The target is a eukaryotic 14 kDa zinc-binding protein, and the binder is a nanobody. The site spans a strand, neighbouring loops and part of a helix.

Target sequence: MSSEKEAALRRLDDSPTIFDKIIKKEIPSTVVYEDEKVLAFRDINPQAPTHILIIPKVKDGLTGLAKAEERHIEILGYLLYVAKVVAKQEGLEDGYRVVINDGPSGCQSVYHIHVHLLGGRQMNWPPG

Starting nanobody: DVQLVESGGGLVQPGGSLRLSCAASGFTSSIYAMSWFRQAPGKEREFIGAINWYTGRTYYADSEKGRFTISRDNSKNTLYLQMNSLRPEDTAVYYCAAGETAIGYRPEFYDYWGQGTLVTVSS

Here is the predicted structure of the unmutated complex.
Amino acid sequence: MSSEKEAALRRLDDSPTIFDKIIKKEIPSTVVYEDEKVLAFRDINPQAPTHILIIPKVKDGLTGLAKAEERHIEILGYLLYVAKVVAKQEGLEDGYRVVINDGPSGCQSVYHIHVHLLGGRQMNWPPG
Amino acid sequence: DVQLVESGGGLVQPGGSLRLSCAASGFTSSIYAMSWFRQAPGKEREFIGAINWYTGRTYYADSEKGRFTISRDNSKNTLYLQMNSLRPEDTAVYYCAAGETAIGYRPEFYDYWGQGTLVTVSS
């Protein structure tokens, strides 16, 4: 199988990413929340005083928001709920921003869906 | 009914070590996590660390990473906290907690609490 075909297969829905290593604790991370479905950990390159990534532990083909199907509605809603729970844990009473980057123009660098929780400062308007 | 009983607290000199135990009884497979917190006089309860009861994965507050180690013995339903290089500022009541659904660093994630065991670090 050519290296080009191998690269294409790695872009398929179930290809491992760095987030799989974080879920398995194969590389260091600062986890701030975990349950059966979701893991939340601090971004290593934070863009705000609080910058947390919230991910499903099982990717289920959710490489990005554009890949969502009706079966994903529940986990997507739950990711947003966990963002609220984590925001309270982080003391973000004055507000925060929740971001999902999708695709190259959205600056997505890891193709395992993740929700950014940003807070601890005044967020700018407009975003971007 | 779930009950948590801490033990192993006491007086220790600075630089010393202590191993705390938390014996859990009356719970079933519904416990997701167990955790250690501490409370110094006049302060709020402070998260030390937690363990996923199913996987054994441990999580620590950044400030305690490296001196304190959390472990468990599933056959005895016992949680441990090994504390090394103790300092006077480690003086506190140490609490064991258990949660049914999640791990986080705030007390409201935990559904059951022990009575606490006092650790005093002084010369």

All structures and binding outcomes here are computed, with no experiments behind them. Numbering runs sequentially along each chain, not by an antibody scheme. Each step alters the best nanobody so far, called the parent sequence.

## Step 1: Position 32

What does Tyr32→Asp do in CDR1?

Prediction: It scores far below the parent sequence. Tyrosine rests against target Glu34, Asp35 and Glu36 and hydrogen-bonds to the Asp35 backbone. The variant has no reliable placement, perhaps because aspartate removes the ring and brings negative charge to an acidic patch.

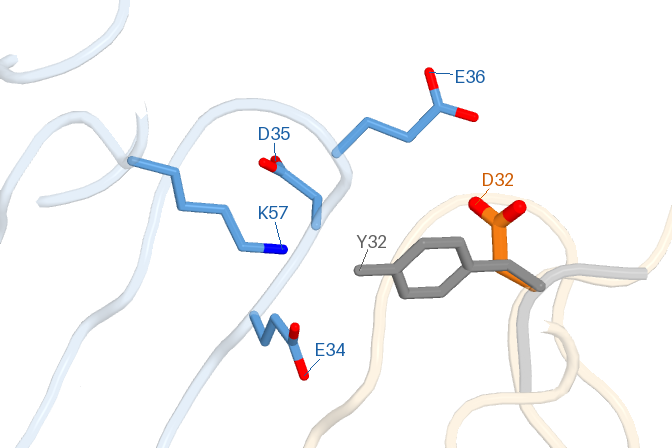
Tyr32→Asp on the parent's pose near target Glu34, Asp35, Glu36 and Lys57, with the old side chain gray, the new orange and target residues blue. The close-ups each come from a single predicted structure, whose polar contacts are dashed; only those that persist from model to model count as bonds in the text.

## Step 2: Positions 54 and 101

How do Tyr54→Lys and Thr101→Val fare together?

Prediction: The pair scores above the parent sequence, and both carry forward. Before and after, position 54 in CDR2 lacks steady target contact, while 101 in CDR3 only grazes target Asp35 and Glu36. These contacts don't explain the gain, and neither replacement can be credited alone.

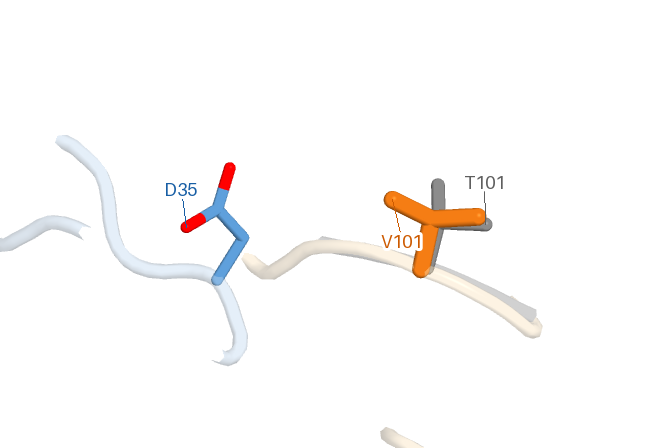
Thr101→Val beside target Asp35.

## Step 3: Position 57

What follows from Arg57→Asn in CDR2?

Prediction: Tighter binding is expected, and asparagine is kept. It gives up arginine's hydrogen bonds to the backbone of target Ile23 and Lys24 but still touches Lys25. Binder Tyr105 gains a hydrogen bond to the target Gln89 backbone. Removing positive charge beside two lysines may help.

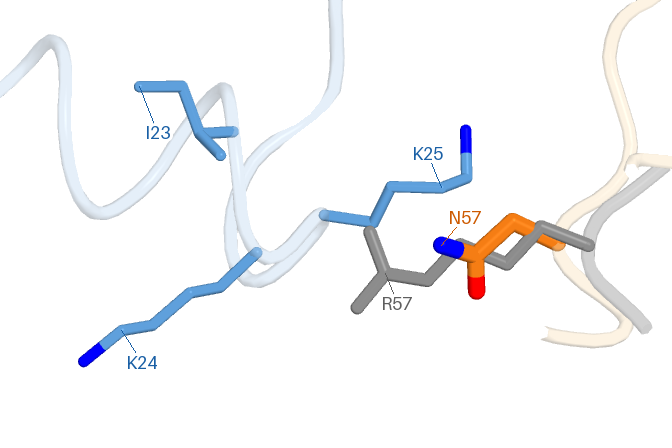
Arg57→Asn near target Ile23, Lys24 and Lys25.

## Step 4: Position 105

What about Tyr105→Thr in CDR3?

Prediction: It scores far below the parent sequence. Tyrosine lies against target Val32, Gln89 and Glu90, hydrogen-bonding to the last two. Threonine is probably too short to span them, and no dependable complex emerges.

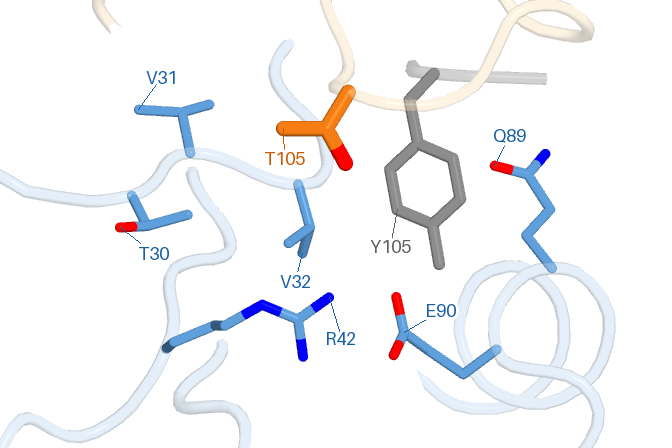
Tyr105→Thr near target Val32, Gln89 and Glu90.

## Step 5: Position 32

How does Tyr32→Gly compare?

Prediction: The variant is predicted to bind much more weakly, and its placement is uncertain. Glycine has no side chain to cover the acidic patch or supply tyrosine's hydrogen bonds to target Asp35 and Lys57.

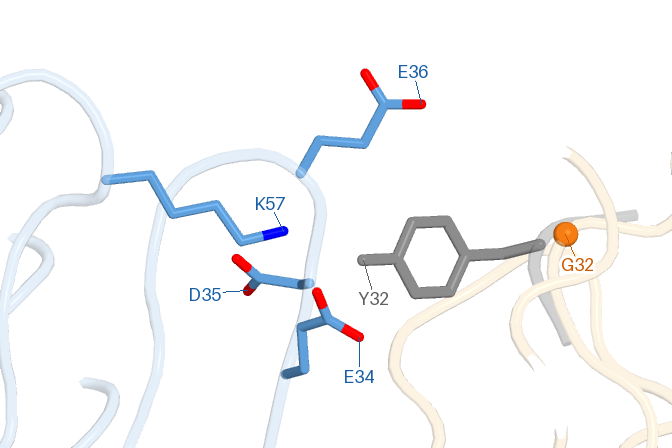
Tyr32→Gly on the parent's pose, near target Asp35 and Lys57.

## Step 6: Position 59

What does Tyr59→Phe do in CDR2?

Prediction: It scores far below the parent sequence. The ring still meets target Lys25 and Val31, but now touches Glu34 without hydrogen-bonding to it. Losing the hydroxyl likely leaves that carboxylate short of a partner.

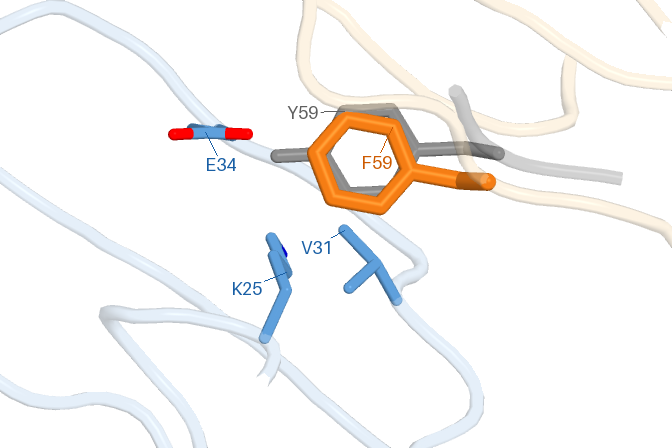
Tyr59→Phe beside target Lys25, Val31 and Glu34.

## Step 7: Positions 52 and 54

What happens with Asn52→Lys plus Lys54→Arg?

Prediction: Much weaker binding is expected. Binder Asn52 hydrogen-bonds to target Glu34, while Lys54 has no steady partner. The variant cannot be placed reliably. A long lysine may fit poorly at 52, though the two effects are inseparable.

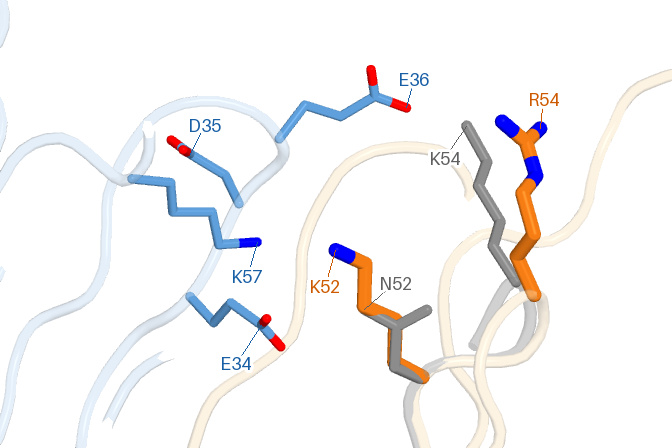
Asn52→Lys and Lys54→Arg on the parent's pose, near target Glu34 and Glu36.

## Step 8: Position 32

Where does Tyr32→Lys land?

Prediction: Far below the parent sequence. Lysine forms a salt bridge with target Glu36 but loses tyrosine's contacts with Glu34, Asp35 and Lys57. Complementary charge apparently cannot make up for a broad, hydrogen-bonding ring.

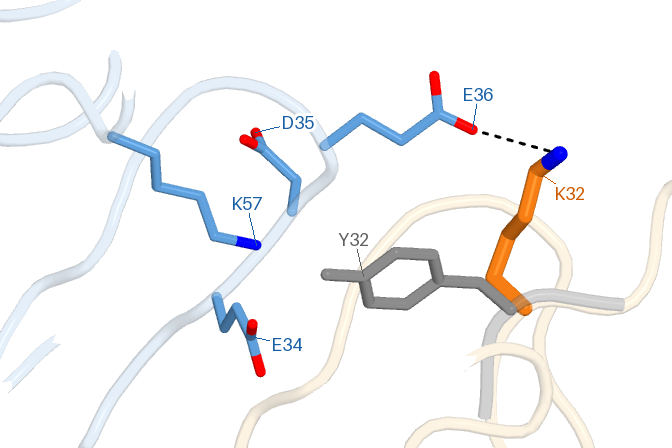
Tyr32→Lys among target Glu34, Asp35, Glu36 and Lys57.

## Step 9: Position 105

How does Tyr105→Ile fare?

Prediction: It scores below the parent sequence. Isoleucine still touches target Gln89, but the hydrogen bonds and the contacts with Val32 and Glu90 disappear. Hydrophobic bulk seems to do only part of tyrosine's job.

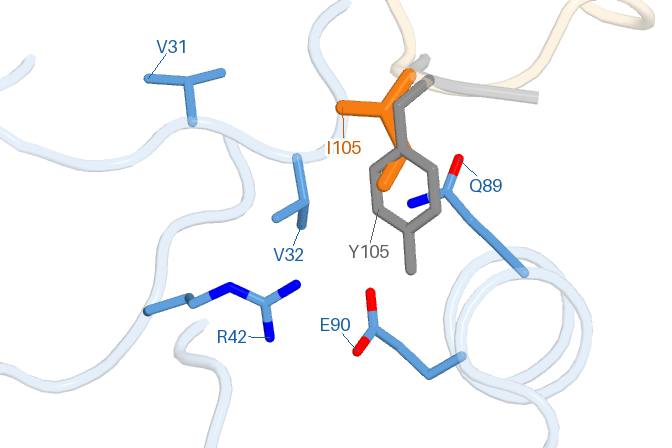
Tyr105→Ile near target Val32, Gln89 and Glu90.

## Step 10: Positions 59 and 105

What do Tyr59→His and Tyr105→Asn do together?

Prediction: The pair scores far below the parent sequence, with no trustworthy placement. Both new residues can hydrogen-bond, but they may fall short of the tyrosines' partners, target Glu34 and Glu90. Either replacement could be responsible.

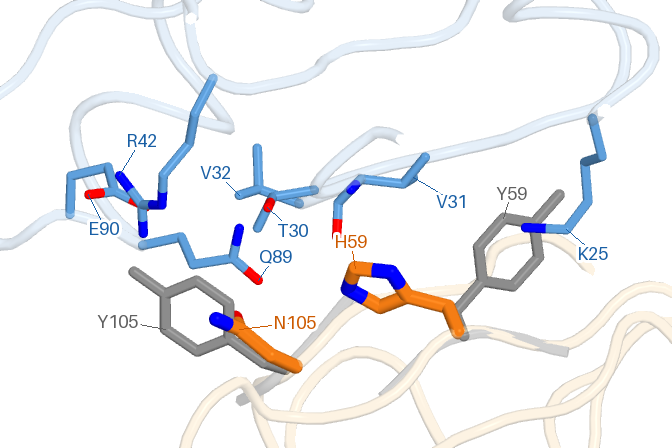
Tyr59→His and Tyr105→Asn on the parent's pose, near target Lys25, Val31 and Gln89.

## Step 11: Positions 105 and 109

What about Tyr105→Leu with Phe109→Arg?

Prediction: The variant is modelled as binding much more weakly. Leucine retains only the contact with target Val32. Phenylalanine sits against target Tyr33, Val85 and Gln89, which arginine merely brushes, and binder Asn52 loses its bond to target Glu34. A charge probably suits phenylalanine's largely nonpolar patch poorly, but its share of the loss is unknown.

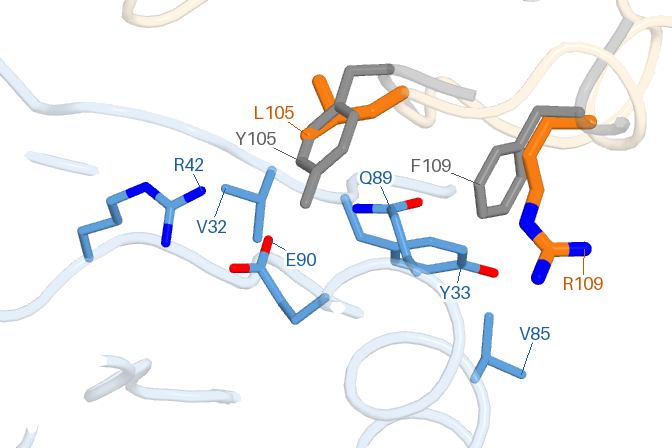
Tyr105→Leu and Phe109→Arg near target Val32, Tyr33, Val85 and Gln89.

## Step 12: Positions 32 and 105

How do Tyr32→Arg and Tyr105→Gln compare with the parent sequence?

Prediction: Together they score far below it. No convincing complex forms, plausibly because the rings covering the target's acidic patch and its Val32 and Gln89 go at once.

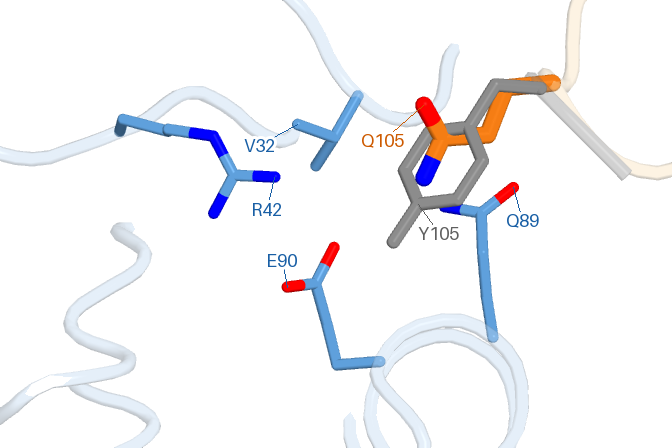
Tyr105→Gln on the parent's pose, near target Val32, Gln89 and Glu90.

## Step 13: Position 32

What does Tyr32→Leu change?

Prediction: Binding is expected to be much weaker. Leucine touches only target Asp35 and makes neither of tyrosine's hydrogen bonds, suggesting that a purely greasy side chain is a poor match for this polar surface.

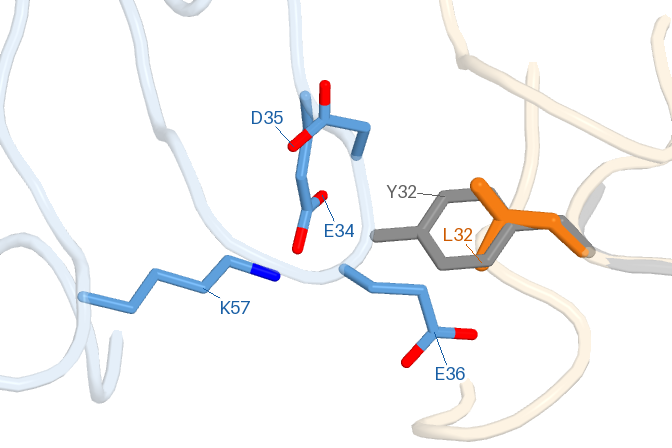
Tyr32→Leu near target Glu34, Asp35, Glu36 and Lys57.

## Step 14: Positions 103 and 104

What comes of Ile103→Ala plus Gly104→Val?

Prediction: The pair scores far below the parent sequence and has no reliable placement. Binder Ile103 makes a backbone-to-backbone hydrogen bond with target Glu34, while Gly104 skims target Val32 and Gln89. Valine might crowd the loop, or alanine might support its shape less well.

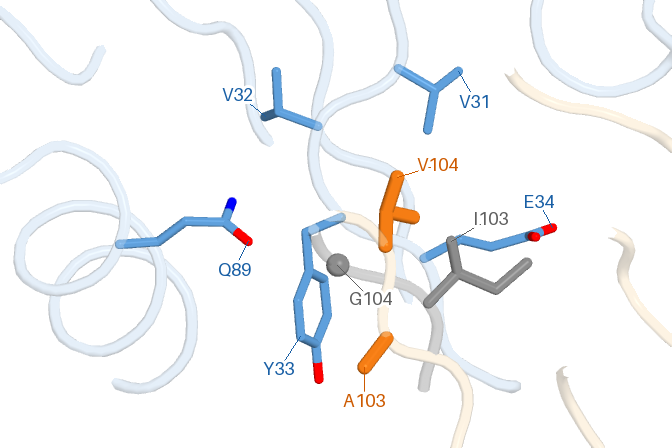
Ile103→Ala and Gly104→Val on the parent's pose, near target Val32, Glu34 and Gln89.

## Step 15: Position 101

How does Val101→Asn fare?

Prediction: It scores far below the parent sequence. Both residues hardly reach the target. A hydrogen bond to the target Gln89 backbone shifts from binder Tyr105 to Arg106, but the contacts don't explain so large a drop.

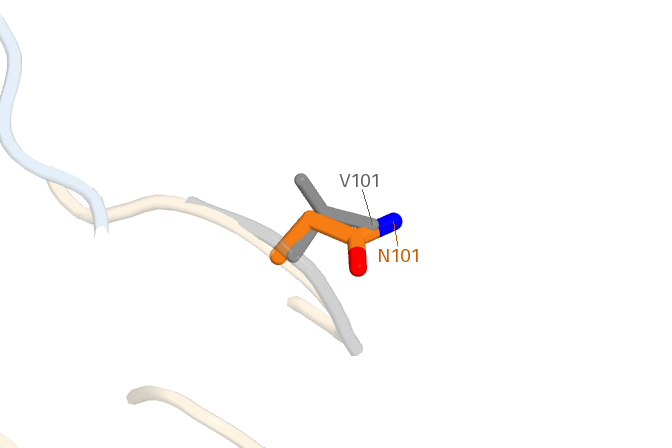
Val101→Asn, with no target residue close enough to draw.

## Step 16: Position 109

What does Phe109→Met do?

Prediction: The variant is predicted to bind more weakly. Methionine keeps contact with target Tyr33 and Val85 but loses Gln89. A flexible chain may fill this patch less well than a flat ring.

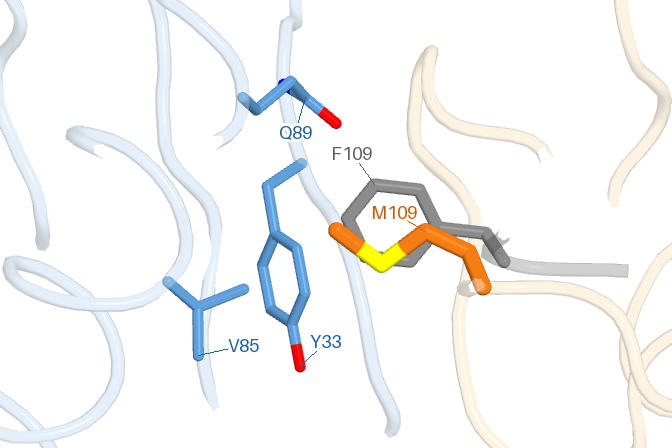
Phe109→Met beside target Tyr33, Val85 and Gln89.

## Step 17: Position 103

What happens with Ile103→Trp?

Prediction: It scores above the parent sequence and is kept. Tryptophan preserves the backbone bond to target Glu34, adds another hydrogen bond to it, and lies across Val31, Val32 and Glu34. Binder Ala102 also gains contact with target Asp35. These gains apparently outweigh the hydrogen bonds lost from binder Tyr59 to target Glu34, and from binder Tyr105 to target Glu90 and the Gln89 backbone.

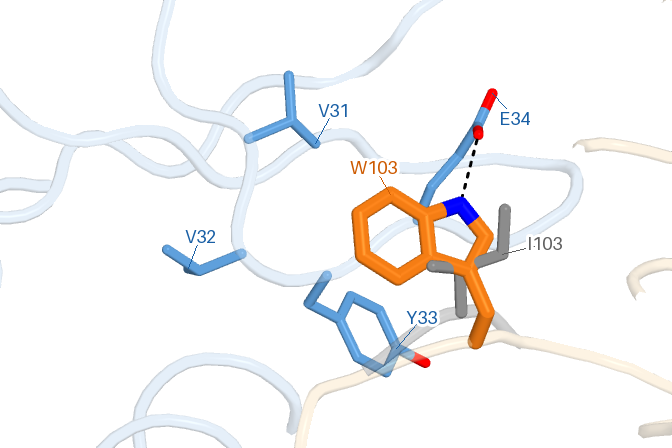
Ile103→Trp beside target Val31, Val32, Tyr33 and Glu34.

## What this target wants

The best design carries Tyr54→Lys, Arg57→Asn, Thr101→Val and Ile103→Trp. It scores far above the start, with a confidently predicted interface.

Final nanobody: DVQLVESGGGLVQPGGSLRLSCAASGFTSSIYAMSWFRQAPGKEREFIGAINWKTGNTYYADSEKGRFTISRDNSKNTLYLQMNSLRPEDTAVYYCAAGEVAWGYRPEFYDYWGQGTLVTVSS

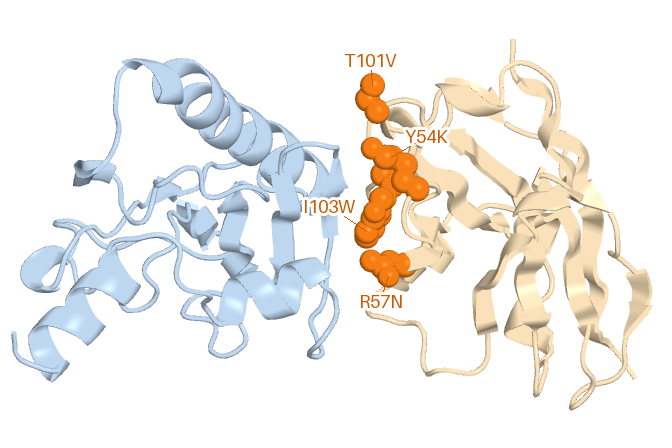
The final complex, with the target pale blue, the binder pale orange and side chains that differ from the start as orange spheres.

The predictions favor aromatic residues along the target strand and its neighbouring helix. On the binder, that means tyrosine at 32 over the acidic patch, tryptophan at 103 along the strand, tyrosine at 105 between target Val32 and Gln89, and phenylalanine at 109 against target Tyr33 and Val85.

They also favor hydrogen-bond partners for target Glu34, supplied in the final model by binder Tyr32, Asn52 and Trp103. Tyrosine beats phenylalanine at binder position 59, though that comparison predates Trp103. Asparagine is preferred to arginine at 57, and valine to asparagine at 101.

Charge has a place, since binder Lys54 and Asp62 form modelled salt bridges with target Glu36 and Arg42. What the predictions consistently disfavor is trading the rings at binder positions 32, 105 and 109 for small, aliphatic or charged side chains, even when the charge looks complementary.